# Editing a minibinder against a bacterial rubredoxin-like protein

The target is a bacterial rubredoxin-like domain-containing protein.

Target sequence: MKGFTCKVCSFISINGSAPDKCPVCGAPKTSFEEKADAIKTAKDPKNLSELEKKHIPVIKVVRTCGLIPEGCLDAHVRVGEIQHPMQKEHYILHVDFYVDNEFISRIILTPDRLNPAGALHLKAKSGRLTAVELCNLHGAWIAEVNL

Starting binder sequence: GLKEKLELVDYIKKYAKKLKGYEYHILNIEDKGKEILANVNLYHEEKDDVKQILFRYDYKKKEFSLEILKN

A model of the two together, with the target as the first chain:
Amino acid sequence: MKGFTCKVCSFISINGSAPDKCPVCGAPKTSFEEKADAIKTAKDPKNLSELEKKHIPVIKVVRTCGLIPEGCLDAHVRVGEIQHPMQKEHYILHVDFYVDNEFISRIILTPDRLNPAGALHLKAKSGRLTAVELCNLHGAWIAEVNL
Amino acid sequence: GLKEKLELVDYIKKYAKKLKGYEYHILNIEDKGKEILANVNLYHEEKDDVKQILFRYDYKKKEFSLEILKN
């Protein structure tokens, strides 16, 4: 899948262009590189390999939130259908979240303290939620759900 | 700052091009004031081989260097 990758922080723009500034680290547009294979996708969505099951994020949206009293959707992400390792030599660095292909937040993961999972409390009640995770060995992988 | 971070990335990219079949992944870049450090994995999918390299820019000397942590 094509994307525009920030050379400094590995943010991937998925809306068809490099932004004027990286929304994660502030690097200018000139810091972006267009890559045809910026994000890996399933070869056959009906028959996932073990590698694909470990890397394609799983997104669950929960429409009830016990913390934010009004207008909240809870988005939970785990990498992946088979839980990915979180080890010094092999781990998930971060999960980037997008609504309607526009970046909203990054969850940074550390292999010694965190499971390969995260959660956000969204204001959005509709749209398309995208998660992109980066593995230190196997590159970037993507999943999407409708809100 | 940002200019020096980008110069360090260019240094990393040049090094990685010398290693055919390896793709680089920058794990972090941290500006510590005296120096900039970047932890980098170079991964060869077919060999299932990883090299871990610490890249450095020294502000005072204006020099790039690297240290192989795992080869």

All structures and binding outcomes described here were computed, and none was measured in an experiment.

## 1. Ile26 to Asn and Tyr43 to Thr

The first candidate combined Ile26 to Asn with Tyr43 to Thr, and predicted binding was reduced relative to the starting design. Tyr43, on the binder's second strand, had rested against target Leu137 and His138, while Ile26, on the first strand, had only grazed target Lys7, Ser10 and Leu93.

The edited binder could not be placed reliably on the target. Losing the broad aromatic ring is a plausible cause, but so is putting a polar amide in place of a strand-favoring isoleucine. The starting design remained the incumbent.

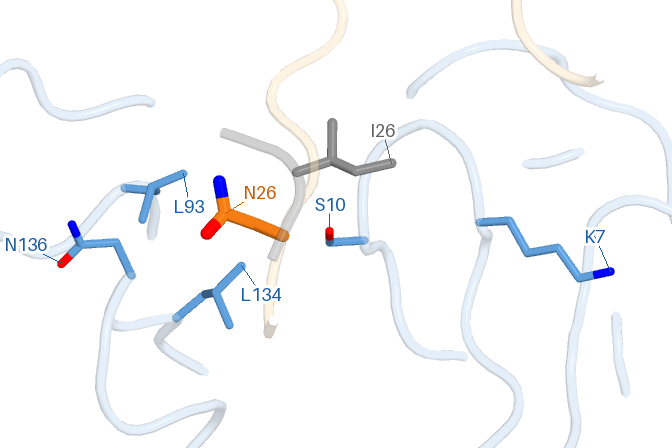
Ile26 to Asn, with the old side chain in gray, the new one in orange, and target Lys7, Ser10, Leu93, Leu134 and Asn136 in blue. These views use one predicted model apiece and draw its polar contacts as dashes; only those that persist from model to model count as bonds in the text.

## 2. Val50 to Leu

Val50 to Leu left predicted binding essentially unchanged. Either side chain, projecting from the binder's third strand, lay against target Leu137. Valine apparently reached this hydrophobic partner already, leaving little for an extra carbon to add. The edit was not kept.

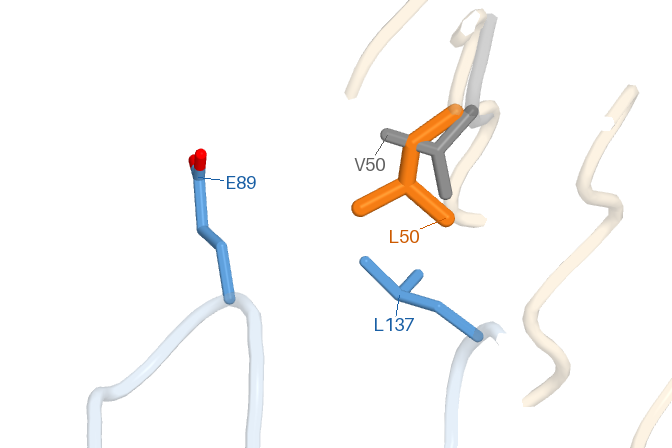
Val50 to Leu, shown with target Glu89 and Leu137.

## 3. Leu27 to Glu and Tyr43 to Phe

Pairing Leu27 to Glu with Tyr43 to Phe reduced predicted binding. In the incumbent, Leu27 on the first strand met target Leu93 and Asn136, and Tyr43 met target Leu137 and His138. One edit introduced a charge at a leucine contact, and the other removed a hydroxyl while preserving the ring. No dependable complex emerged to show which mattered, and the pair was discarded.

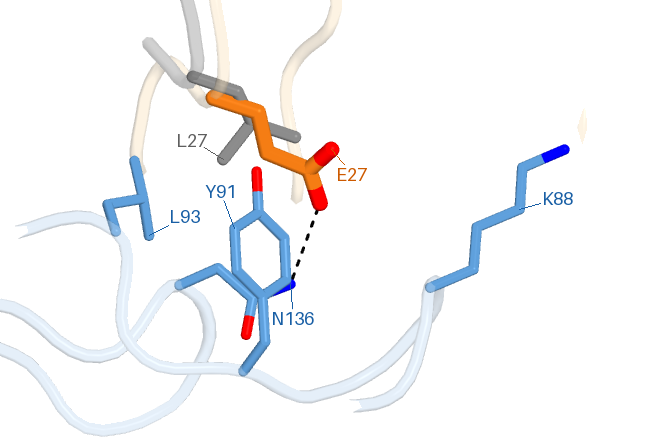
Leu27 to Glu, shown with target Lys88, Tyr91, Leu93 and Asn136.

## 4. Leu6 to Gln and Leu27 to Ile

With Leu6 to Gln and Leu27 to Ile, predicted binding was reduced. Leu6, in the binder's first helix, had leaned on target Val8 and Ser31, and Leu27 on target Leu93 and Asn136. The candidate's position was too uncertain to assign new contacts.

Glutamine may be too polar a neighbor for valine, or isoleucine's branch near the backbone may have fitted poorly. Neither effect was isolated, and the incumbent stayed.

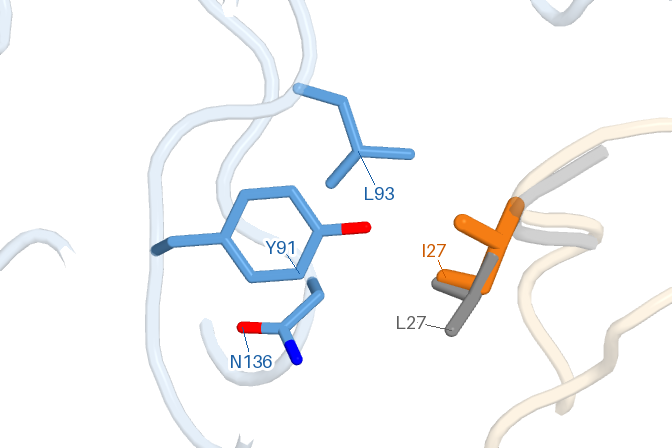
Leu27 to Ile beside target Tyr91, Leu93 and Asn136.

## 5. His25 to Thr

His25 to Thr greatly improved predicted binding. The histidine, on the first strand, had merely brushed target Asn136, Leu137 and Gly139. Threonine sat against Asn136 and formed a hydrogen bond to its backbone. Elsewhere, a close approach between the positive charges of binder Lys13 and target Lys7 disappeared.

Threonine is compact and well suited to strands, so in this version of the binder it may have helped the strand settle against the target loop. This candidate became the incumbent.

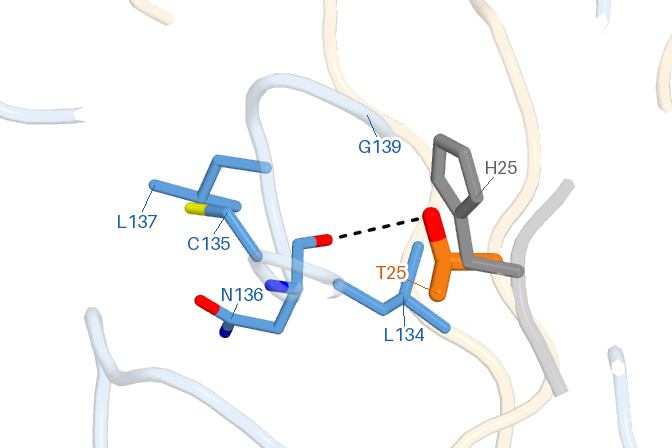
His25 to Thr alongside target Leu134, Cys135, Asn136, Leu137 and Gly139.

## 6. Lys5 to Phe

After Lys5 to Phe, predicted binding was sharply reduced. Lys5, in the first helix, had made only glancing contact with target Val8, and the phenylalanine version had no well-defined placement. So slight a contact does not explain the loss, though exchanging a flexible, charged residue for a hydrophobic ring might have disturbed how the helix sat. Lys5 was retained.

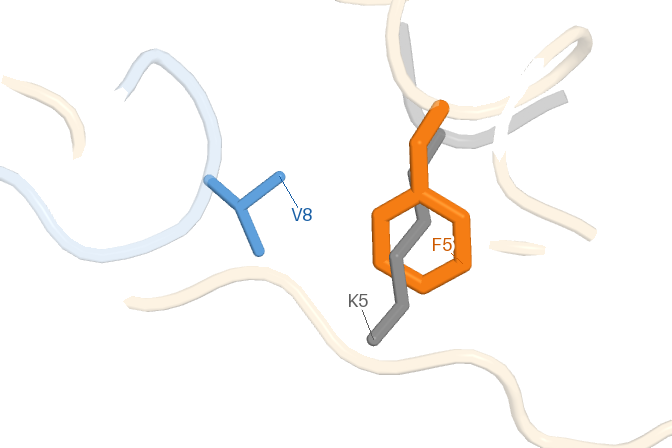
Lys5 to Phe near target Val8.

## 7. Leu27 to Glu

Leu27 to Glu, this time alone, improved predicted binding. Where leucine had lain against target Leu93 and Asn136, glutamate met target Tyr91 and Asn136 and hydrogen bonded to both. Binder Asn41 also gained a hydrogen bond to the backbone of target Asn136 and contact with Leu137, while binder Thr25 lost its bond to that backbone.

A carboxylate can accept hydrogen bonds from a tyrosine hydroxyl and an asparagine amide, which probably explains the gain. The result casts suspicion on Tyr43 to Phe in candidate 3, although that candidate also lacked Thr25. Glu27 joined Thr25 in the incumbent.

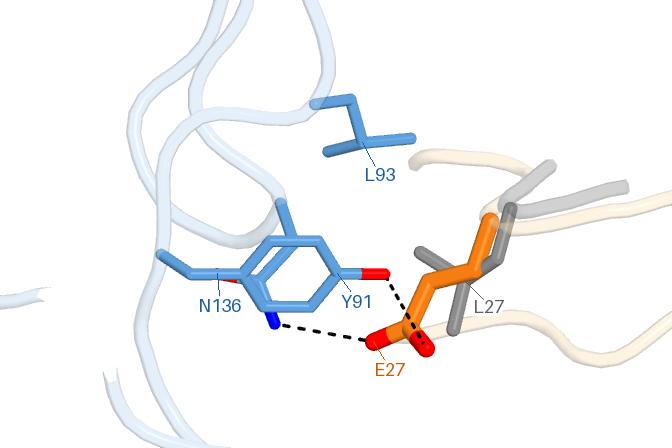
Leu27 to Glu with target Tyr91, Leu93 and Asn136.

## 8. Lys14 to Glu

Lys14 to Glu made no appreciable difference to predicted binding. Neither residue at this position in the first helix had a persistent target contact, so the reversed charge presumably had little to act on. The incumbent kept its lysine.

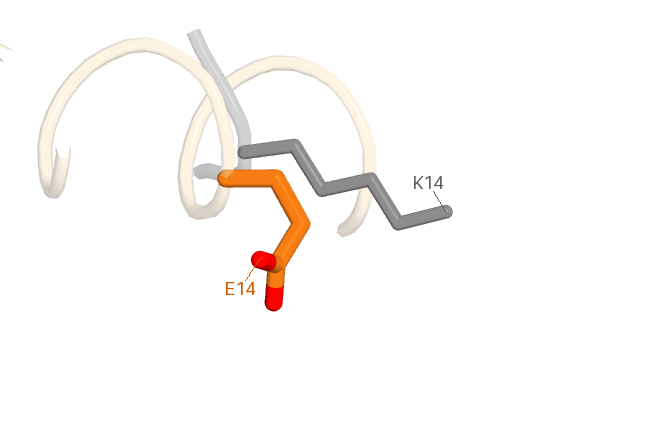
Lys14 to Glu, with no target residue close enough to be drawn.

## 9. Glu27 to Asp

Shortening Glu27 to Asp reduced predicted binding by a wide margin. The hydrogen bonds to target Tyr91 and Asn136 vanished, and aspartate only skimmed those residues and Leu93. Binder Asn41 lost its bond to the target Asn136 backbone, and binder Glu23 lost a salt bridge with target Lys40. Binder Thr25 regained its backbone bond but parted from target Leu134.

Both acids carry the same charge, so reach was the likely difference: aspartate is a methylene shorter. Glu27 stayed.

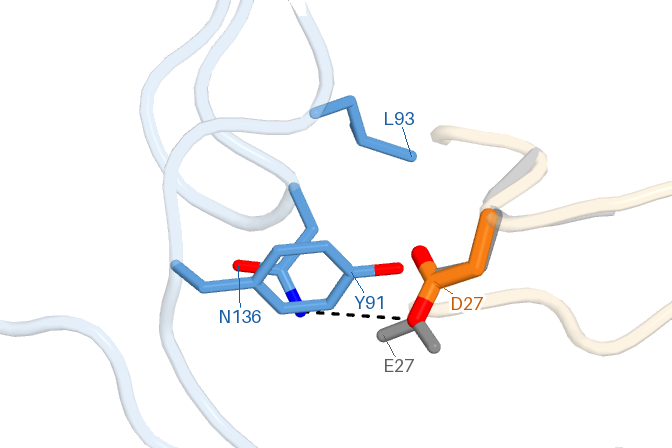
Glu27 to Asp, shown with target Tyr91, Leu93 and Asn136.

## 10. Lys32 to Asn and Asn41 to Ser

Together, Lys32 to Asn and Asn41 to Ser left predicted binding about the same. Binder position 32, in a loop, had no lasting target contact either way. On the second strand, Ser41 hydrogen bonded to target Asn136, replacing asparagine's bond to that residue's backbone and its contact with Leu137.

Binder Thr25 recovered its backbone bond and Glu27 reached target Leu93, but the salt bridge from binder Asp10 to target Lys7 was lost. These changes may have cancelled out. Neither edit was adopted from this candidate.

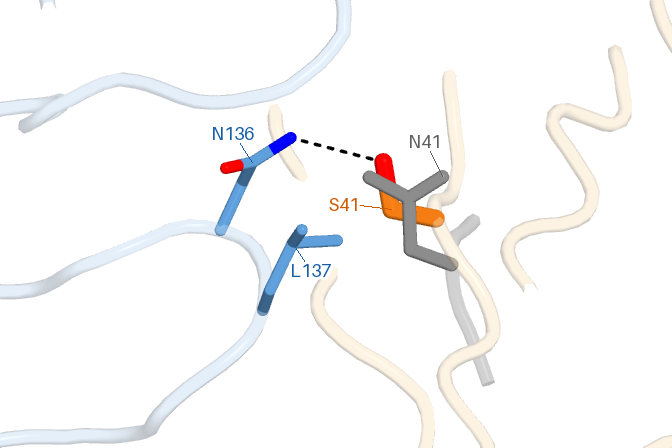
Asn41 to Ser next to target Asn136 and Leu137.

## 11. Asp10 to Trp and Tyr43 to Arg

The candidate carrying Asp10 to Trp and Tyr43 to Arg showed greatly reduced predicted binding. Asp10, in the first helix, had paired with target Lys7, and Tyr43 had covered target Leu137 and His138 while hydrogen bonding to the histidine. No trustworthy arrangement was found after the edits.

Tryptophan cannot form that salt bridge, and arginine offers a charged group in place of an aromatic face. Either could have done the damage, and both were dropped.

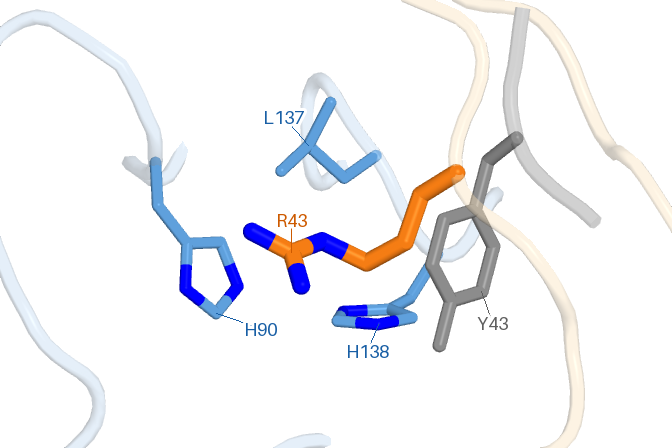
Tyr43 to Arg with target His90, Leu137 and His138.

## 12. Ile26 to Asp

Ile26 to Asp strongly reduced predicted binding. Isoleucine had been only at the fringe of target Lys7 and Leu93, yet the aspartate version could not be positioned with confidence, so direct contacts explain little.

Aspartate is a poor strand former and costly to bury, which suggests that Ile26 supported the binder's own structure between Thr25 and Glu27. That would also fit candidate 1, which included asparagine here. The incumbent stood.

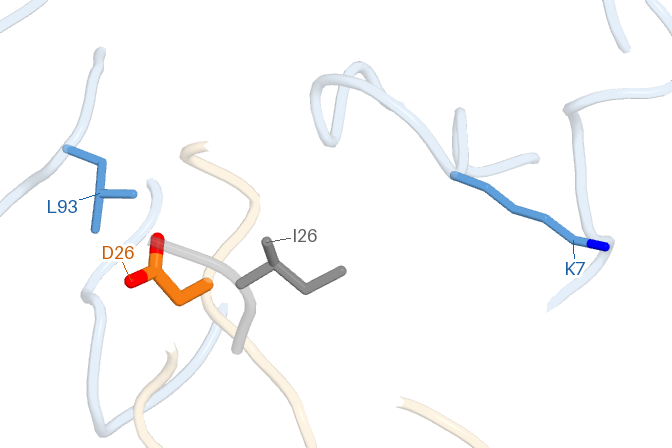
Ile26 to Asp near target Lys7 and Leu93.

## 13. Val9 to Phe and Thr25 to Ile

When Val9 to Phe was combined with Thr25 to Ile, predicted binding was reduced. Position 9 in the binder's first helix touched target Lys7 before and after. Ile25 preserved threonine's contact with target Asn136 but exchanged Leu134 for Gly139.

The shift along the target loop may have been unfavorable, or the phenylalanine too bulky, but the two edits cannot be separated. Neither was carried forward.

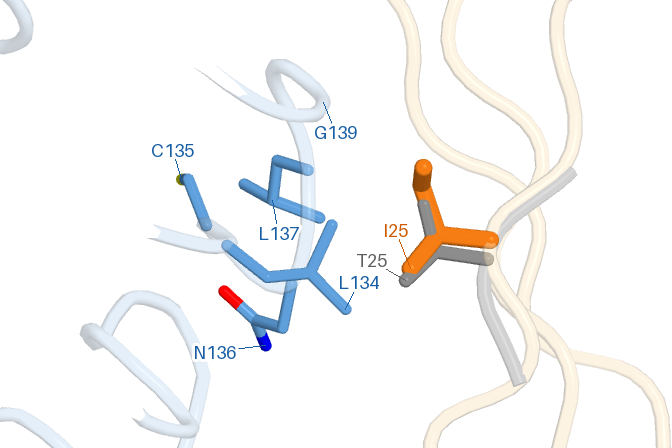
Thr25 to Ile beside target Leu134, Cys135, Asn136, Leu137 and Gly139.

## 14. Leu6 to Gly

Reduced predicted binding followed the edit of Leu6 to Gly. In the incumbent, this leucine pressed against target Lys7 and Ser31, whereas glycine scarcely reached Lys7 and Val8. Nearby, binder Leu2 moved from target Pro28 to Ala27, and binder Lys5 met Val8. The hydrogen bond to the target Asn136 backbone passed from binder Asn41 to Thr25.

Glycine removes hydrophobic surface and tends to loosen helices, and the rearranged contacts apparently did not compensate. Leu6 was kept.

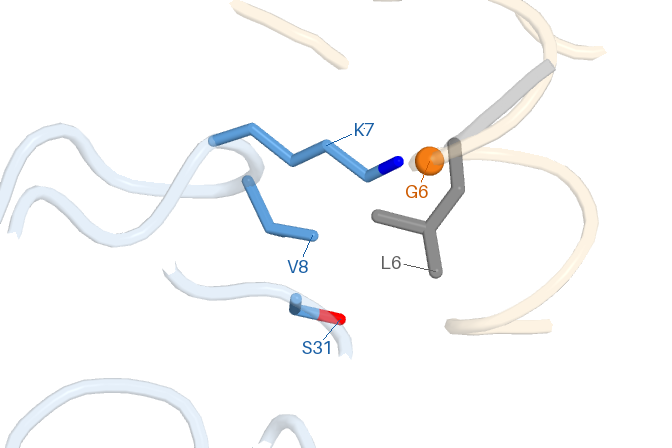
Leu6 to Gly with target Lys7, Val8 and Ser31.

## 15. Glu45 to Arg

With Glu45 to Arg, predicted binding was effectively unchanged. Glutamate in this binder loop had lightly touched target Leu51, and the longer arginine made fuller contact with it. Extra contact from a flexible side chain at the periphery seemed to be worth little, and the incumbent was not replaced.

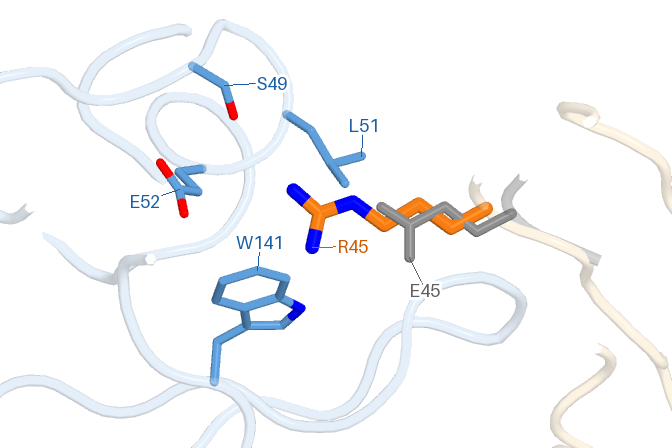
Glu45 to Arg, shown with target Ser49, Leu51, Glu52 and Trp141.

## 16. Asn41 to Ser and His44 to Asp

Asn41 to Ser and His44 to Asp, both on the second strand, together improved predicted binding. Serine gave up asparagine's contacts with target Leu137 and the Asn136 backbone, instead nestling against Asn136 and hydrogen bonding to it. Binder Thr25 regained its backbone bond, Glu27 met target Leu93, and Ile29 met target Val8.

Binder Glu23 no longer lay close to the like charge of target Asp37, although its salt bridge to target Lys40 was lost, as was that from binder Asp10 to target Lys7.

Position 44 had no stable target contact with either residue. Since Ser41 had brought no gain alongside Asn32, Asp44 may have helped indirectly, but only the pair can be credited. Both edits entered the incumbent.

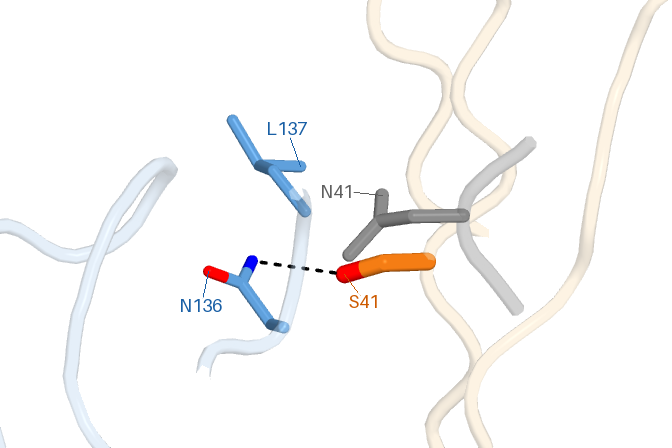
Asn41 to Ser, shown with target Asn136 and Leu137.

## 17. Thr25 to His

Thr25 to His, which restored the starting residue, left predicted binding roughly level. Histidine lay against target Asn136 and Gly139, without threonine's backbone hydrogen bond or its contact with Leu134. Binder Lys70 also lost touch with target Glu89.

The large advantage of threonine in candidate 5 therefore appeared to depend on context. With Glu27 and Ser41 engaging the same region, the strand may have relied less on position 25. The incumbent retained Thr25.

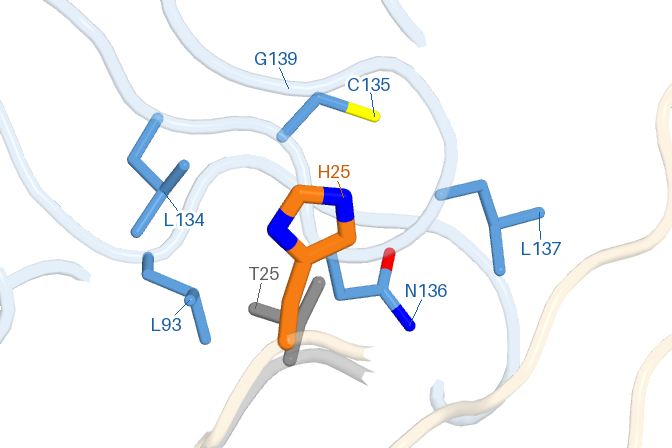
Thr25 to His with target Leu93, Leu134, Asn136, Leu137 and Gly139.

## The resulting design and what this target wants

The best design overall was candidate 16, carrying His25 to Thr, Leu27 to Glu, Asn41 to Ser and His44 to Asp. Its predicted binding was greatly improved over the start, and its interface was modelled with confidence.

Final binder sequence: GLKEKLELVDYIKKYAKKLKGYEYTIENIEDKGKEILANVSLYDEEKDDVKQILFRYDYKKKEFSLEILKN

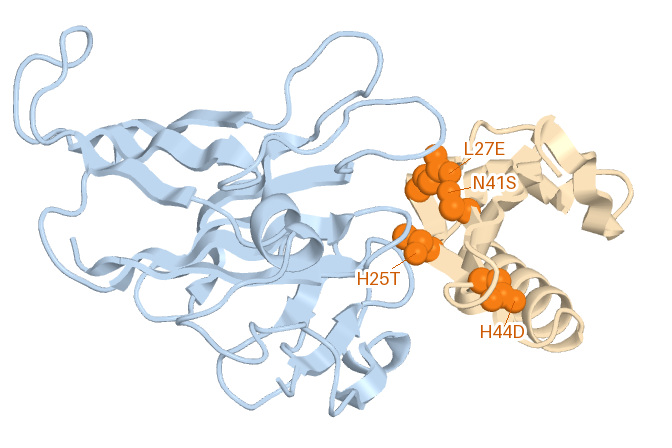
The whole final complex, with the target in pale blue, the binder in pale orange and the side chains that differ from the start as orange spheres.

The predictions favor polar side chains of the right length around target Tyr91 and Asn136. The clearest preference is for glutamate at binder position 27, which in the final design hydrogen bonded to Tyr91 and rested against it and Leu93. Threonine at 25 suits the Asn136 backbone, although histidine did about as well once the other edits were present. Serine at 41 also engages Asn136, and was favored in combination with Asp44.

Around this center, the predictions favor keeping hydrophobic and aromatic contacts: binder Tyr43 and Val50 on target Leu137, binder Leu6 and Ile29 on target Val8, and binder Leu2 on target Ala27 and Pro28. Leucine served equally at 50. Every candidate replacing Tyr43 fared worse, though each carried a second edit. Binder Gln52 bonded to the backbone of target Lys88 and, with binder Lys70, touched target Glu89, but like Leu2 and Ile29 these residues were never varied.

The predictions argue against shortening Glu27, stripping Leu6 to glycine, or placing aspartate at 26 or phenylalanine at 5, even though the original residues at those last two positions hardly met the target. Charge reversals at peripheral positions 14 and 45 offered no predicted benefit.